Researcher: The target is a DRBM domain-containing protein from Pseudomonas.
Target sequence: MNERYAAKKVITASVQGNSGGQNTGTSSTFHWEVQERSTGHKVEGPFVGQAEAENACLRLNYPRP
Starting minibinder: GTIPVPVIWRNPDTGEEMEIIVNVKVNAPKSEEDKFKKNTKKDIKKVLRKTFIKMGLAKYADDAIDAVLDKFDTEADEYFDALPS

Predicted structure:
């Protein structure tokens, strides 16, 4: 059975779509987050590093008292 | 309005999938749709290429960008077709 949560890298971009050729305010970056595998929904994040996202996944997949 | 362009890209060497979410703010009327699409595609290509290079994925950038631009074409056509006259 697949683990319920996974650490995923995500690229996000905000693009100002103009007909006049200006490119102000357009940017792109990436981050890590935890997603629920069955839905693809973000559960926790953003994280700057992979290790933080993987640690979050361990807590979520293997909760212990 | 905004046009969301979500794409799942798969690294052909590792098999890992990565989500790419481009949000395009529409600052152009329907009458300028063709200019808007042309300019926006150029901007999408520019910013995504920079990010792929930064991530060490430069050799895959063009293929991933092509997938995003194809999705953008579909989503943009739907956006302008849905606008009232």
């Amino acid at each position: 059975m697949n683990e319920r949560y996974a650490a995923k890298k995500v690229i996000t971009a905000s693009v100002q779509g103009n007909s006049g050729g200006q490119n102000t305010g357009t940017s792109s970056t990436f981050h890590w987050e935890v997603q629920e595998r069955s839905t693809g929904h973000k559960v926790e994040g953003p994280f700057v590093g992979q290790a933080e996202a993987e640690n979050a996944c361990l807590r979520l997949n293997y909760p212990r008292p | 309005g905004t046009i969301p362009v979500p794409v799942i890209w798969r690294n052909p060497d590792t098999g890992e999938e990565m989500e790419i979410i481009v949000n395009v703010k529409v600052n152009a009327p329907k009458s300028e749709e063709d200019k808007f699409k042309k300019n926006t595609k150029k901007d999408i290509k520019k910013v995504l290429r920079k990010t792929f290079i930064k991530m060490g994925l430069a050799k895959y950038a063009d293929d991933a960008i092509d997938a995003v631009l194809d999705k953008f074409d579909t989503e943009a056509d739907e956006y302008f077709d849905a606008l009232p006259s």

Modeller: All structures and outcomes here are computed predictions of the binding interface, not measurements.

Researcher: Do I21D, K25W and M55A together reduce the binder's affinity for the target?

Modeller: No, they are predicted to raise it. On the binder's second strand, W25 adds a hydrogen bond to target S14, while D21 loses contact with target V10 but keeps the backbone pairing. In the first helix, A55 gives up methionine's packing on target K9 and I11, still touches F30 and gains a backbone hydrogen bond to K9. No substitution can be credited alone, but this mutant becomes the incumbent, the design to beat.

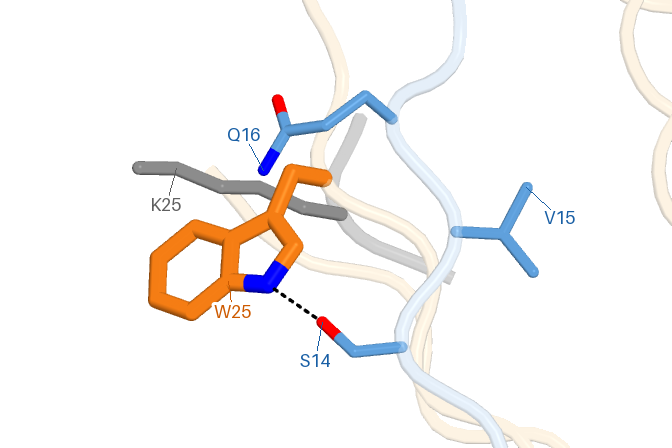
K25W beside target S14, V15 and Q16, with the old side chain gray, the new one orange and target residues blue. Dashes in these pictures mark polar contacts in a single prediction; some don't hold up in repeat predictions, and the text doesn't count them.

Researcher: Evaluate V47I with L48F: better binder, worse binder, or equivalent?

Modeller: A far worse binder, as modelled. In the first helix, I47 keeps valine's contacts with target T26, S27 and S28, and F48 presses on target I11 and A13, which leucine only grazed. The added bulk may crowd the interface.

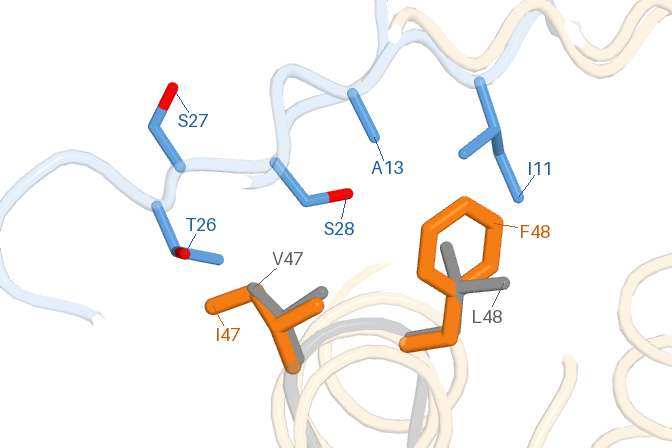
V47I and L48F with target I11, A13 and T26 to S28.

Researcher: What would you expect from E19L, V26T and I44V?

Modeller: Expect much weaker binding. L19 escapes the like charge of target E33 but loses a hydrogen bond to Q35, and the shorter V44 nearly lets go of target V15. T26 bonds to the backbone of target G17, while nearby contacts with target S14, Q16 and S19 are lost. Any of these could contribute.

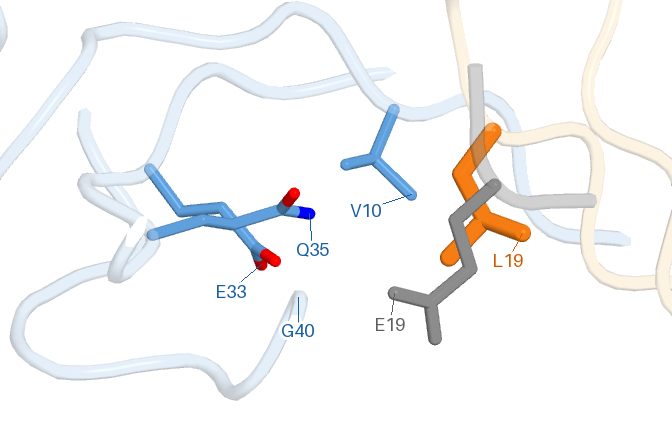
E19L with target V10, E33, Q35 and G40.

Researcher: Categorise V22I: affinity-enhancing, affinity-reducing, or affinity-neutral.

Modeller: Strongly affinity-reducing, by prediction. Valine sits on the pairing strand against target A13, and with isoleucine no reliable complex emerges. That suggests a space too tight for even one more carbon.

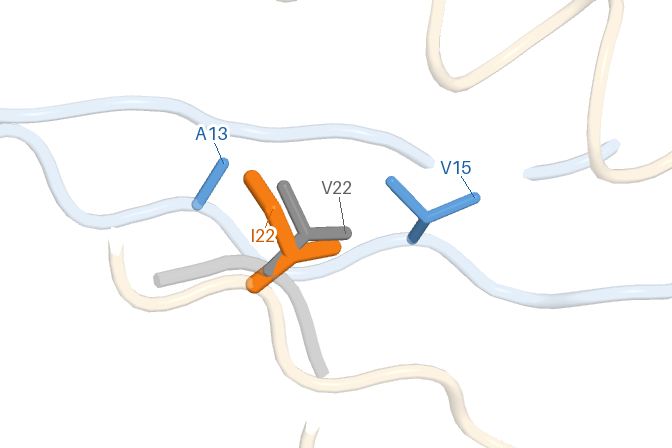
V22I with target A13 and V15.

Researcher: Does I20Q reduce affinity?

Modeller: Yes, the predicted loss is large. Binder I20 lies against target I11, and the mutant cannot be placed with confidence. A polar amide is probably a poor partner for that hydrophobic side chain.

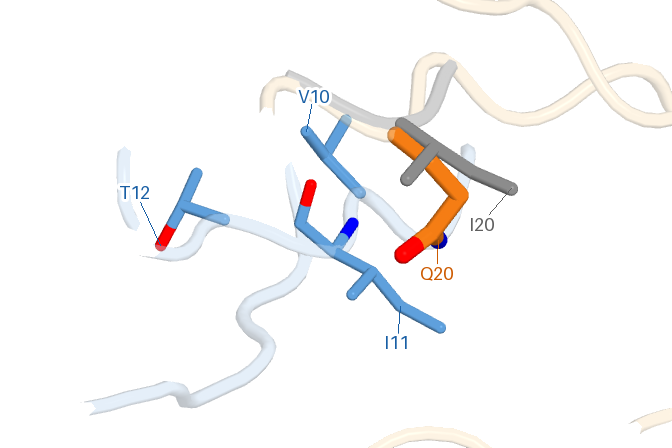
I20Q laid onto the earlier design's pose, with target V10, I11 and T12.

Researcher: How does D43N with V47H compare with the incumbent?

Modeller: It is predicted to bind better. N43 trades aspartate's contacts with target N23 for a hydrogen bond to the backbone of target Q16. H47, a helical turn away, takes over bonding to target N23 and keeps T26, though not S27 or S28. The pair seems to suit this polar loop, and both are carried forward.

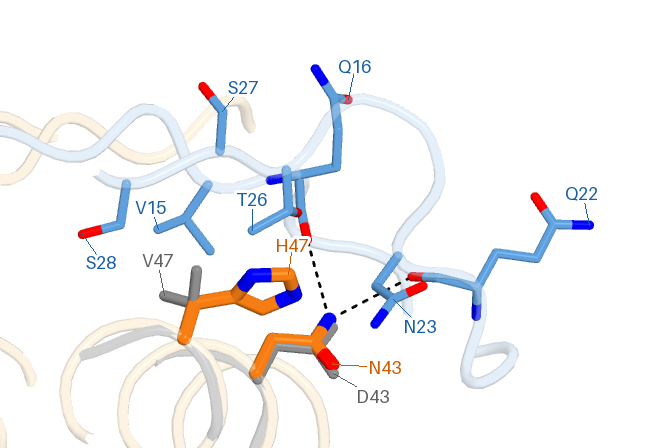
V47H and D43N with target V15, Q16, Q22, N23 and T26 to S28.

Researcher: What would you expect from N39F?

Modeller: Weaker binding, likely. The ring reaches from the first helix across target N18 and G20 to N23, but asparagine's hydrogen bond to the N18 backbone goes. Broader contact with a polar, glycine-rich loop apparently does not repay that loss.

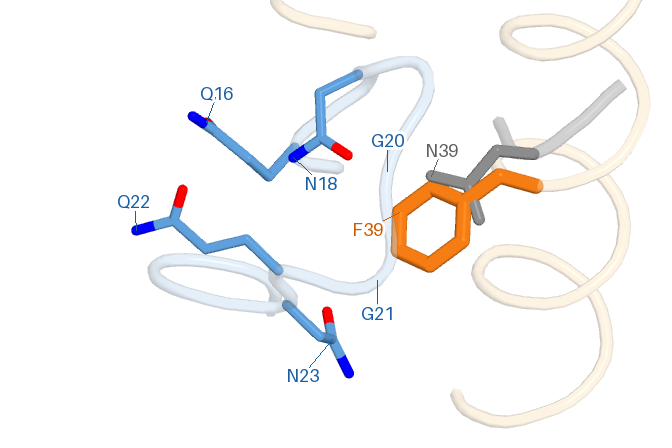
N39F with target Q16, N18 and G20 to N23.

Researcher: How would you categorise K54E?

Modeller: Affinity-neutral in the prediction. Either side chain only brushes target F30 from the first helix, so the charge probably matters little. The incumbent keeps K54.

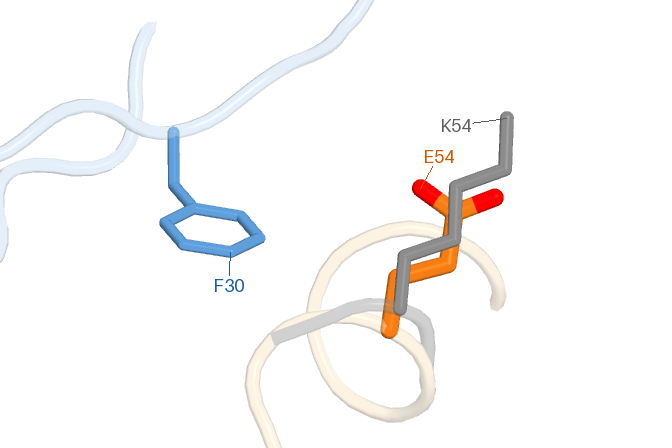
K54E with target F30.

Researcher: Do V22G and L57Y together reduce affinity?

Modeller: Yes, computed affinity falls sharply. Y57, in the second helix, settles against target K9, which leucine hardly reached, but G22 all but loses target A13. Glycine plausibly leaves a cavity and loosens the strand, though the two effects are not separated.

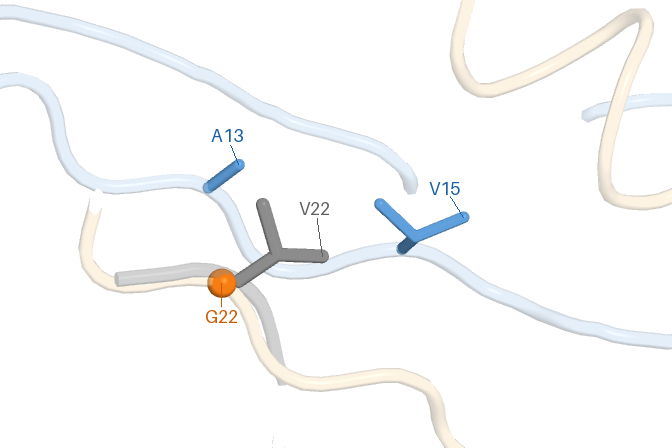
V22G with target A13 and V15.

Researcher: Is H47W with L48I better, worse or equivalent?

Modeller: Far worse, as modelled. Histidine bonded to target N23 and rested on T26, while leucine skimmed target I11, A13 and S28. The mutant has no trustworthy pose, so oversized tryptophan or branched isoleucine could be responsible.

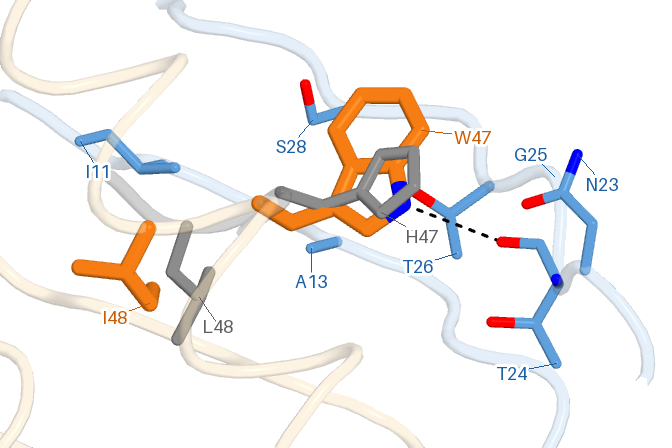
H47W and L48I with target I11, A13, N23 to T26 and S28.

Researcher: What would you expect from W25M?

Modeller: Expect roughly unchanged binding. Methionine loses the hydrogen bond to target S14 but keeps the packing on Q16 and the backbone pairing with V15 and G17. The S14 bond therefore seems dispensable. The incumbent retains W25.

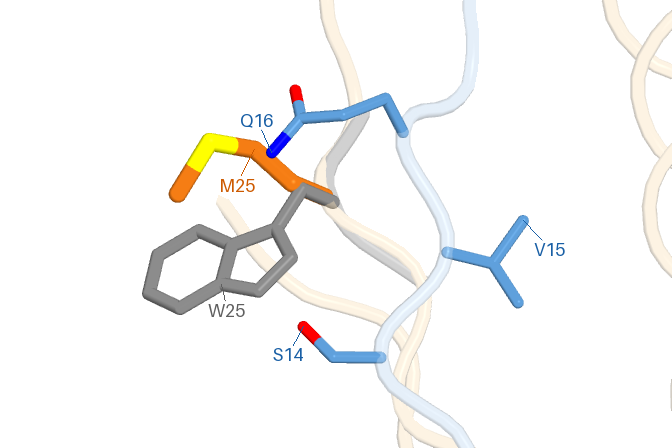
W25M with target S14, V15 and Q16.

Researcher: Categorise V26T with K46N.

Modeller: Predicted to be affinity-reducing. T26, like valine, hardly meets the target, and N46 loses lysine's faint contact with target N23. Binder W25, N27 and K35 lose contacts with target S14, Q16 and S19, as in the earlier V26T mutant, hinting that threonine shifts the strand's end.

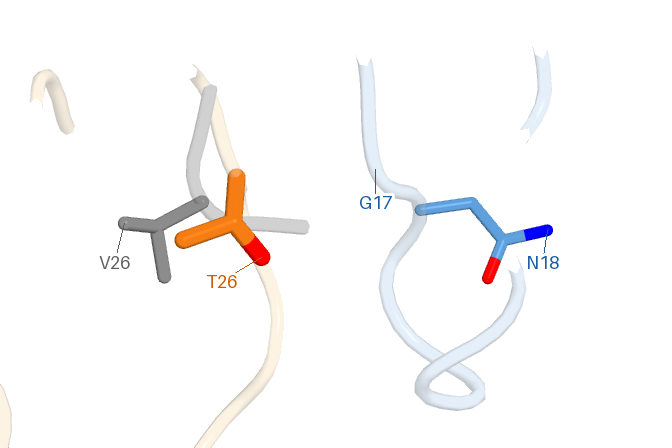
V26T with target G17 and N18.

Researcher: Does V22R reduce affinity?

Modeller: Yes, severely, according to the prediction. Valine's fit against target A13 gives way to no dependable pose at all. A long, charged side chain presumably cannot be housed between strand and target.

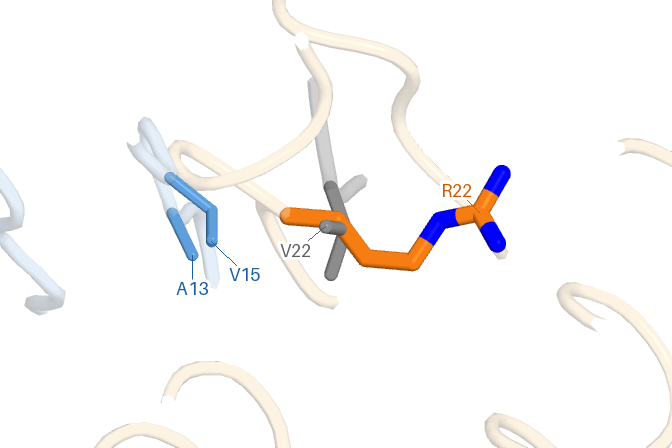
V22R laid onto the earlier design's pose, with target A13 and V15.

Researcher: Evaluate V24L.

Modeller: A much worse binder, by prediction. Leucine packs against target V15, which valine only skimmed, but neighbouring contacts with target S14, Q16 and S19 disappear. The larger side chain may push the end of the strand out of place.

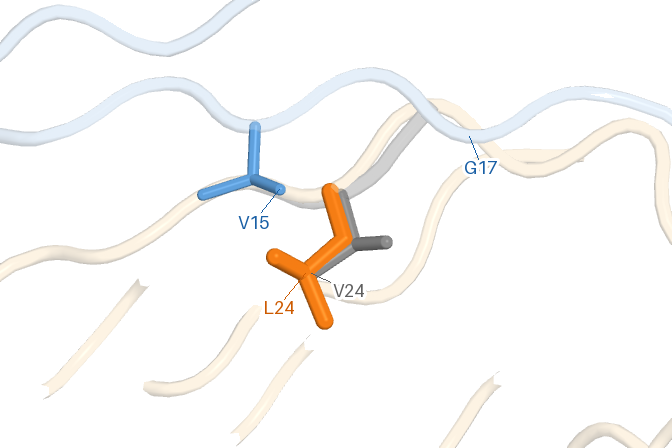
V24L with target V15 and G17.

Researcher: What would you expect from A55F?

Modeller: Much weaker binding, probably. Phenylalanine still meets target F30, but the backbone bond to K9 goes. Binder E16 and E19 gain bonds to target K9, while V22, N43 and T51 lose contacts, suggesting that the ring displaces the binder.

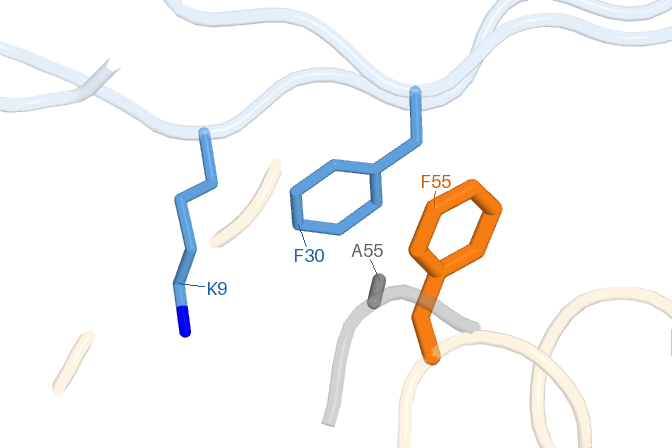
A55F with target K9 and F30.

Researcher: Which category does L57E fall into?

Modeller: Affinity-enhancing, as computed. Where leucine scarcely reached target K9, glutamate lies against it and forms a salt bridge. Binder E16 also pairs with target R37. Charge complementarity probably explains the gain, and this mutant becomes the incumbent.

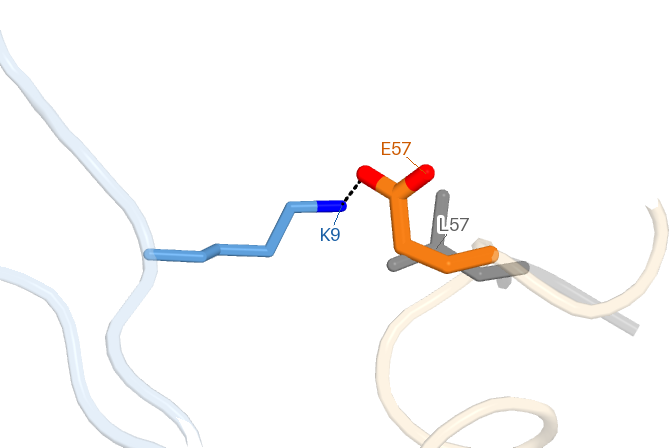
L57E with target K9.

Researcher: Does A55V reduce affinity?

Modeller: Yes, the predicted drop is large. Valine touches target K9 and F30 but loses the backbone bond to K9, and binder E16 loses its salt bridges to target K8 and R37. As with phenylalanine, anything bigger than alanine may hold the helix too far off.

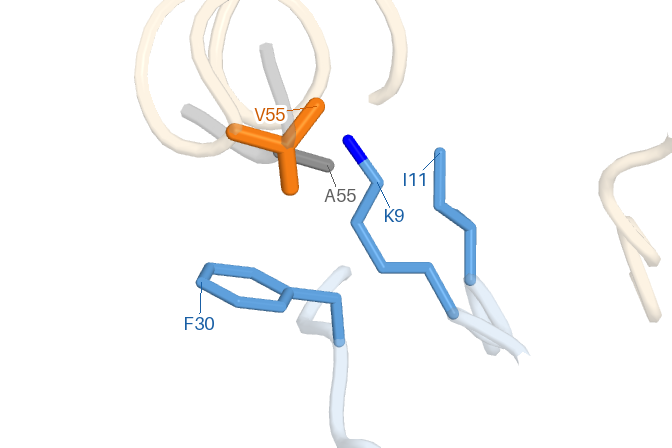
A55V with target K9, I11 and F30.

Researcher: Evaluate E19A, N23H and V24Y together.

Modeller: A far worse binder in the model. A19 and H23 preserve the backbone pairing, and A19 removes the like charge near target E33. Y24 packs on target V15, while binder N43 loses its bond to target Q16. Crowding at position 24 would fit the leucine result, but is not isolated here.

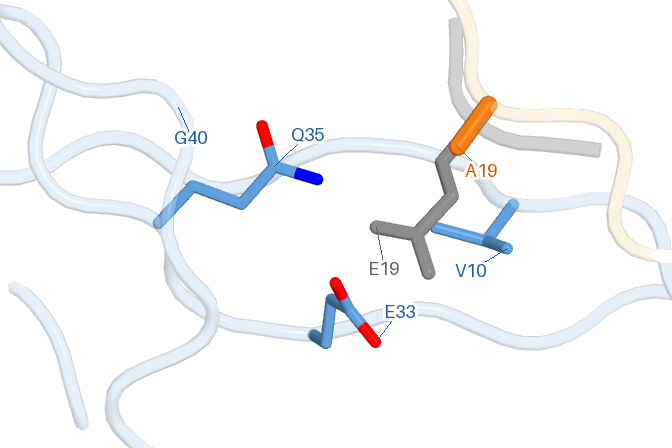
E19A with target V10, E33, Q35 and G40.

Researcher: What would you expect from D21Y, V22P and K54L?

Modeller: Expect much weaker binding. Y21 keeps the backbone bonds to target I11 and A13, and L54 remains at the fringe of target F30. P22 loosens the contact with target A13, and binder E16 loses its bridge to target R37. Proline, which distorts strands, is the likeliest cause, though not tested alone.

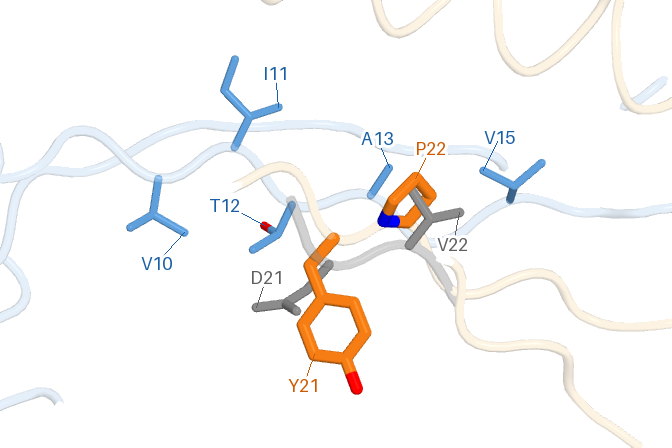
D21Y and V22P with target V10 to A13 and V15.

Researcher: Which design is best overall?

Modeller: The one carrying I21D, K25W, D43N, V47H, M55A and L57E. Its modelled interface is confident, and it is predicted to bind far better than the start.
Final sequence: GTIPVPVIWRNPDTGEEMEIDVNVWVNAPKSEEDKFKKNTKKNIKKHLRKTFIKAGEAKYADDAIDAVLDKFDTEADEYFDALPS

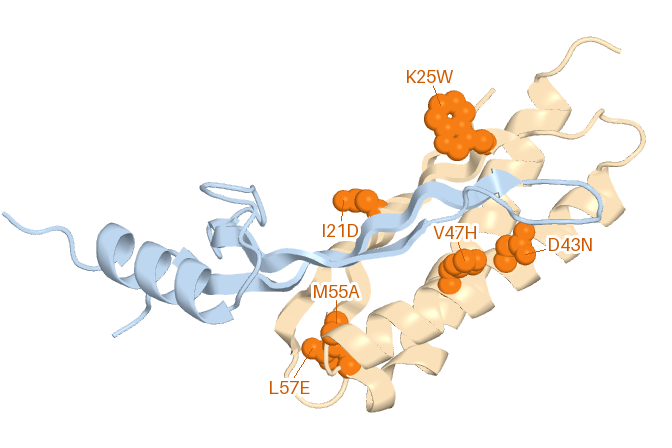
The final complex, with the target pale blue, the binder pale orange and side chains that differ from the start as orange spheres.

Researcher: What does this target want from a binder?

Modeller: The predictions favor a strand whose backbone, at binder positions 19 to 27, pairs with target I11, A13, V15 and G17. It needs closely fitted hydrophobic side chains: isoleucine at 20, and valine at 22 and 24. Position 25 accepts tryptophan or methionine.

On the first helix, they favor polar N39, N43 and H47 facing the target's loop region, and a small alanine at 55 beside target F30. Binder I44, T51 and F52 complete the packing on target V15 and I11, while 54 tolerates either charge. Glutamates at 57 and 16 complement target K9, K8 and R37.

Avoid extra bulk at 22, 24 and 55, a polar residue at 20, and an aromatic ring at 39. Changes at 26 and 48, and glycine or proline at 22, also look risky, though they appear only in combinations. Added contact often accompanies weaker predicted binding here, so preserving the close fit comes first.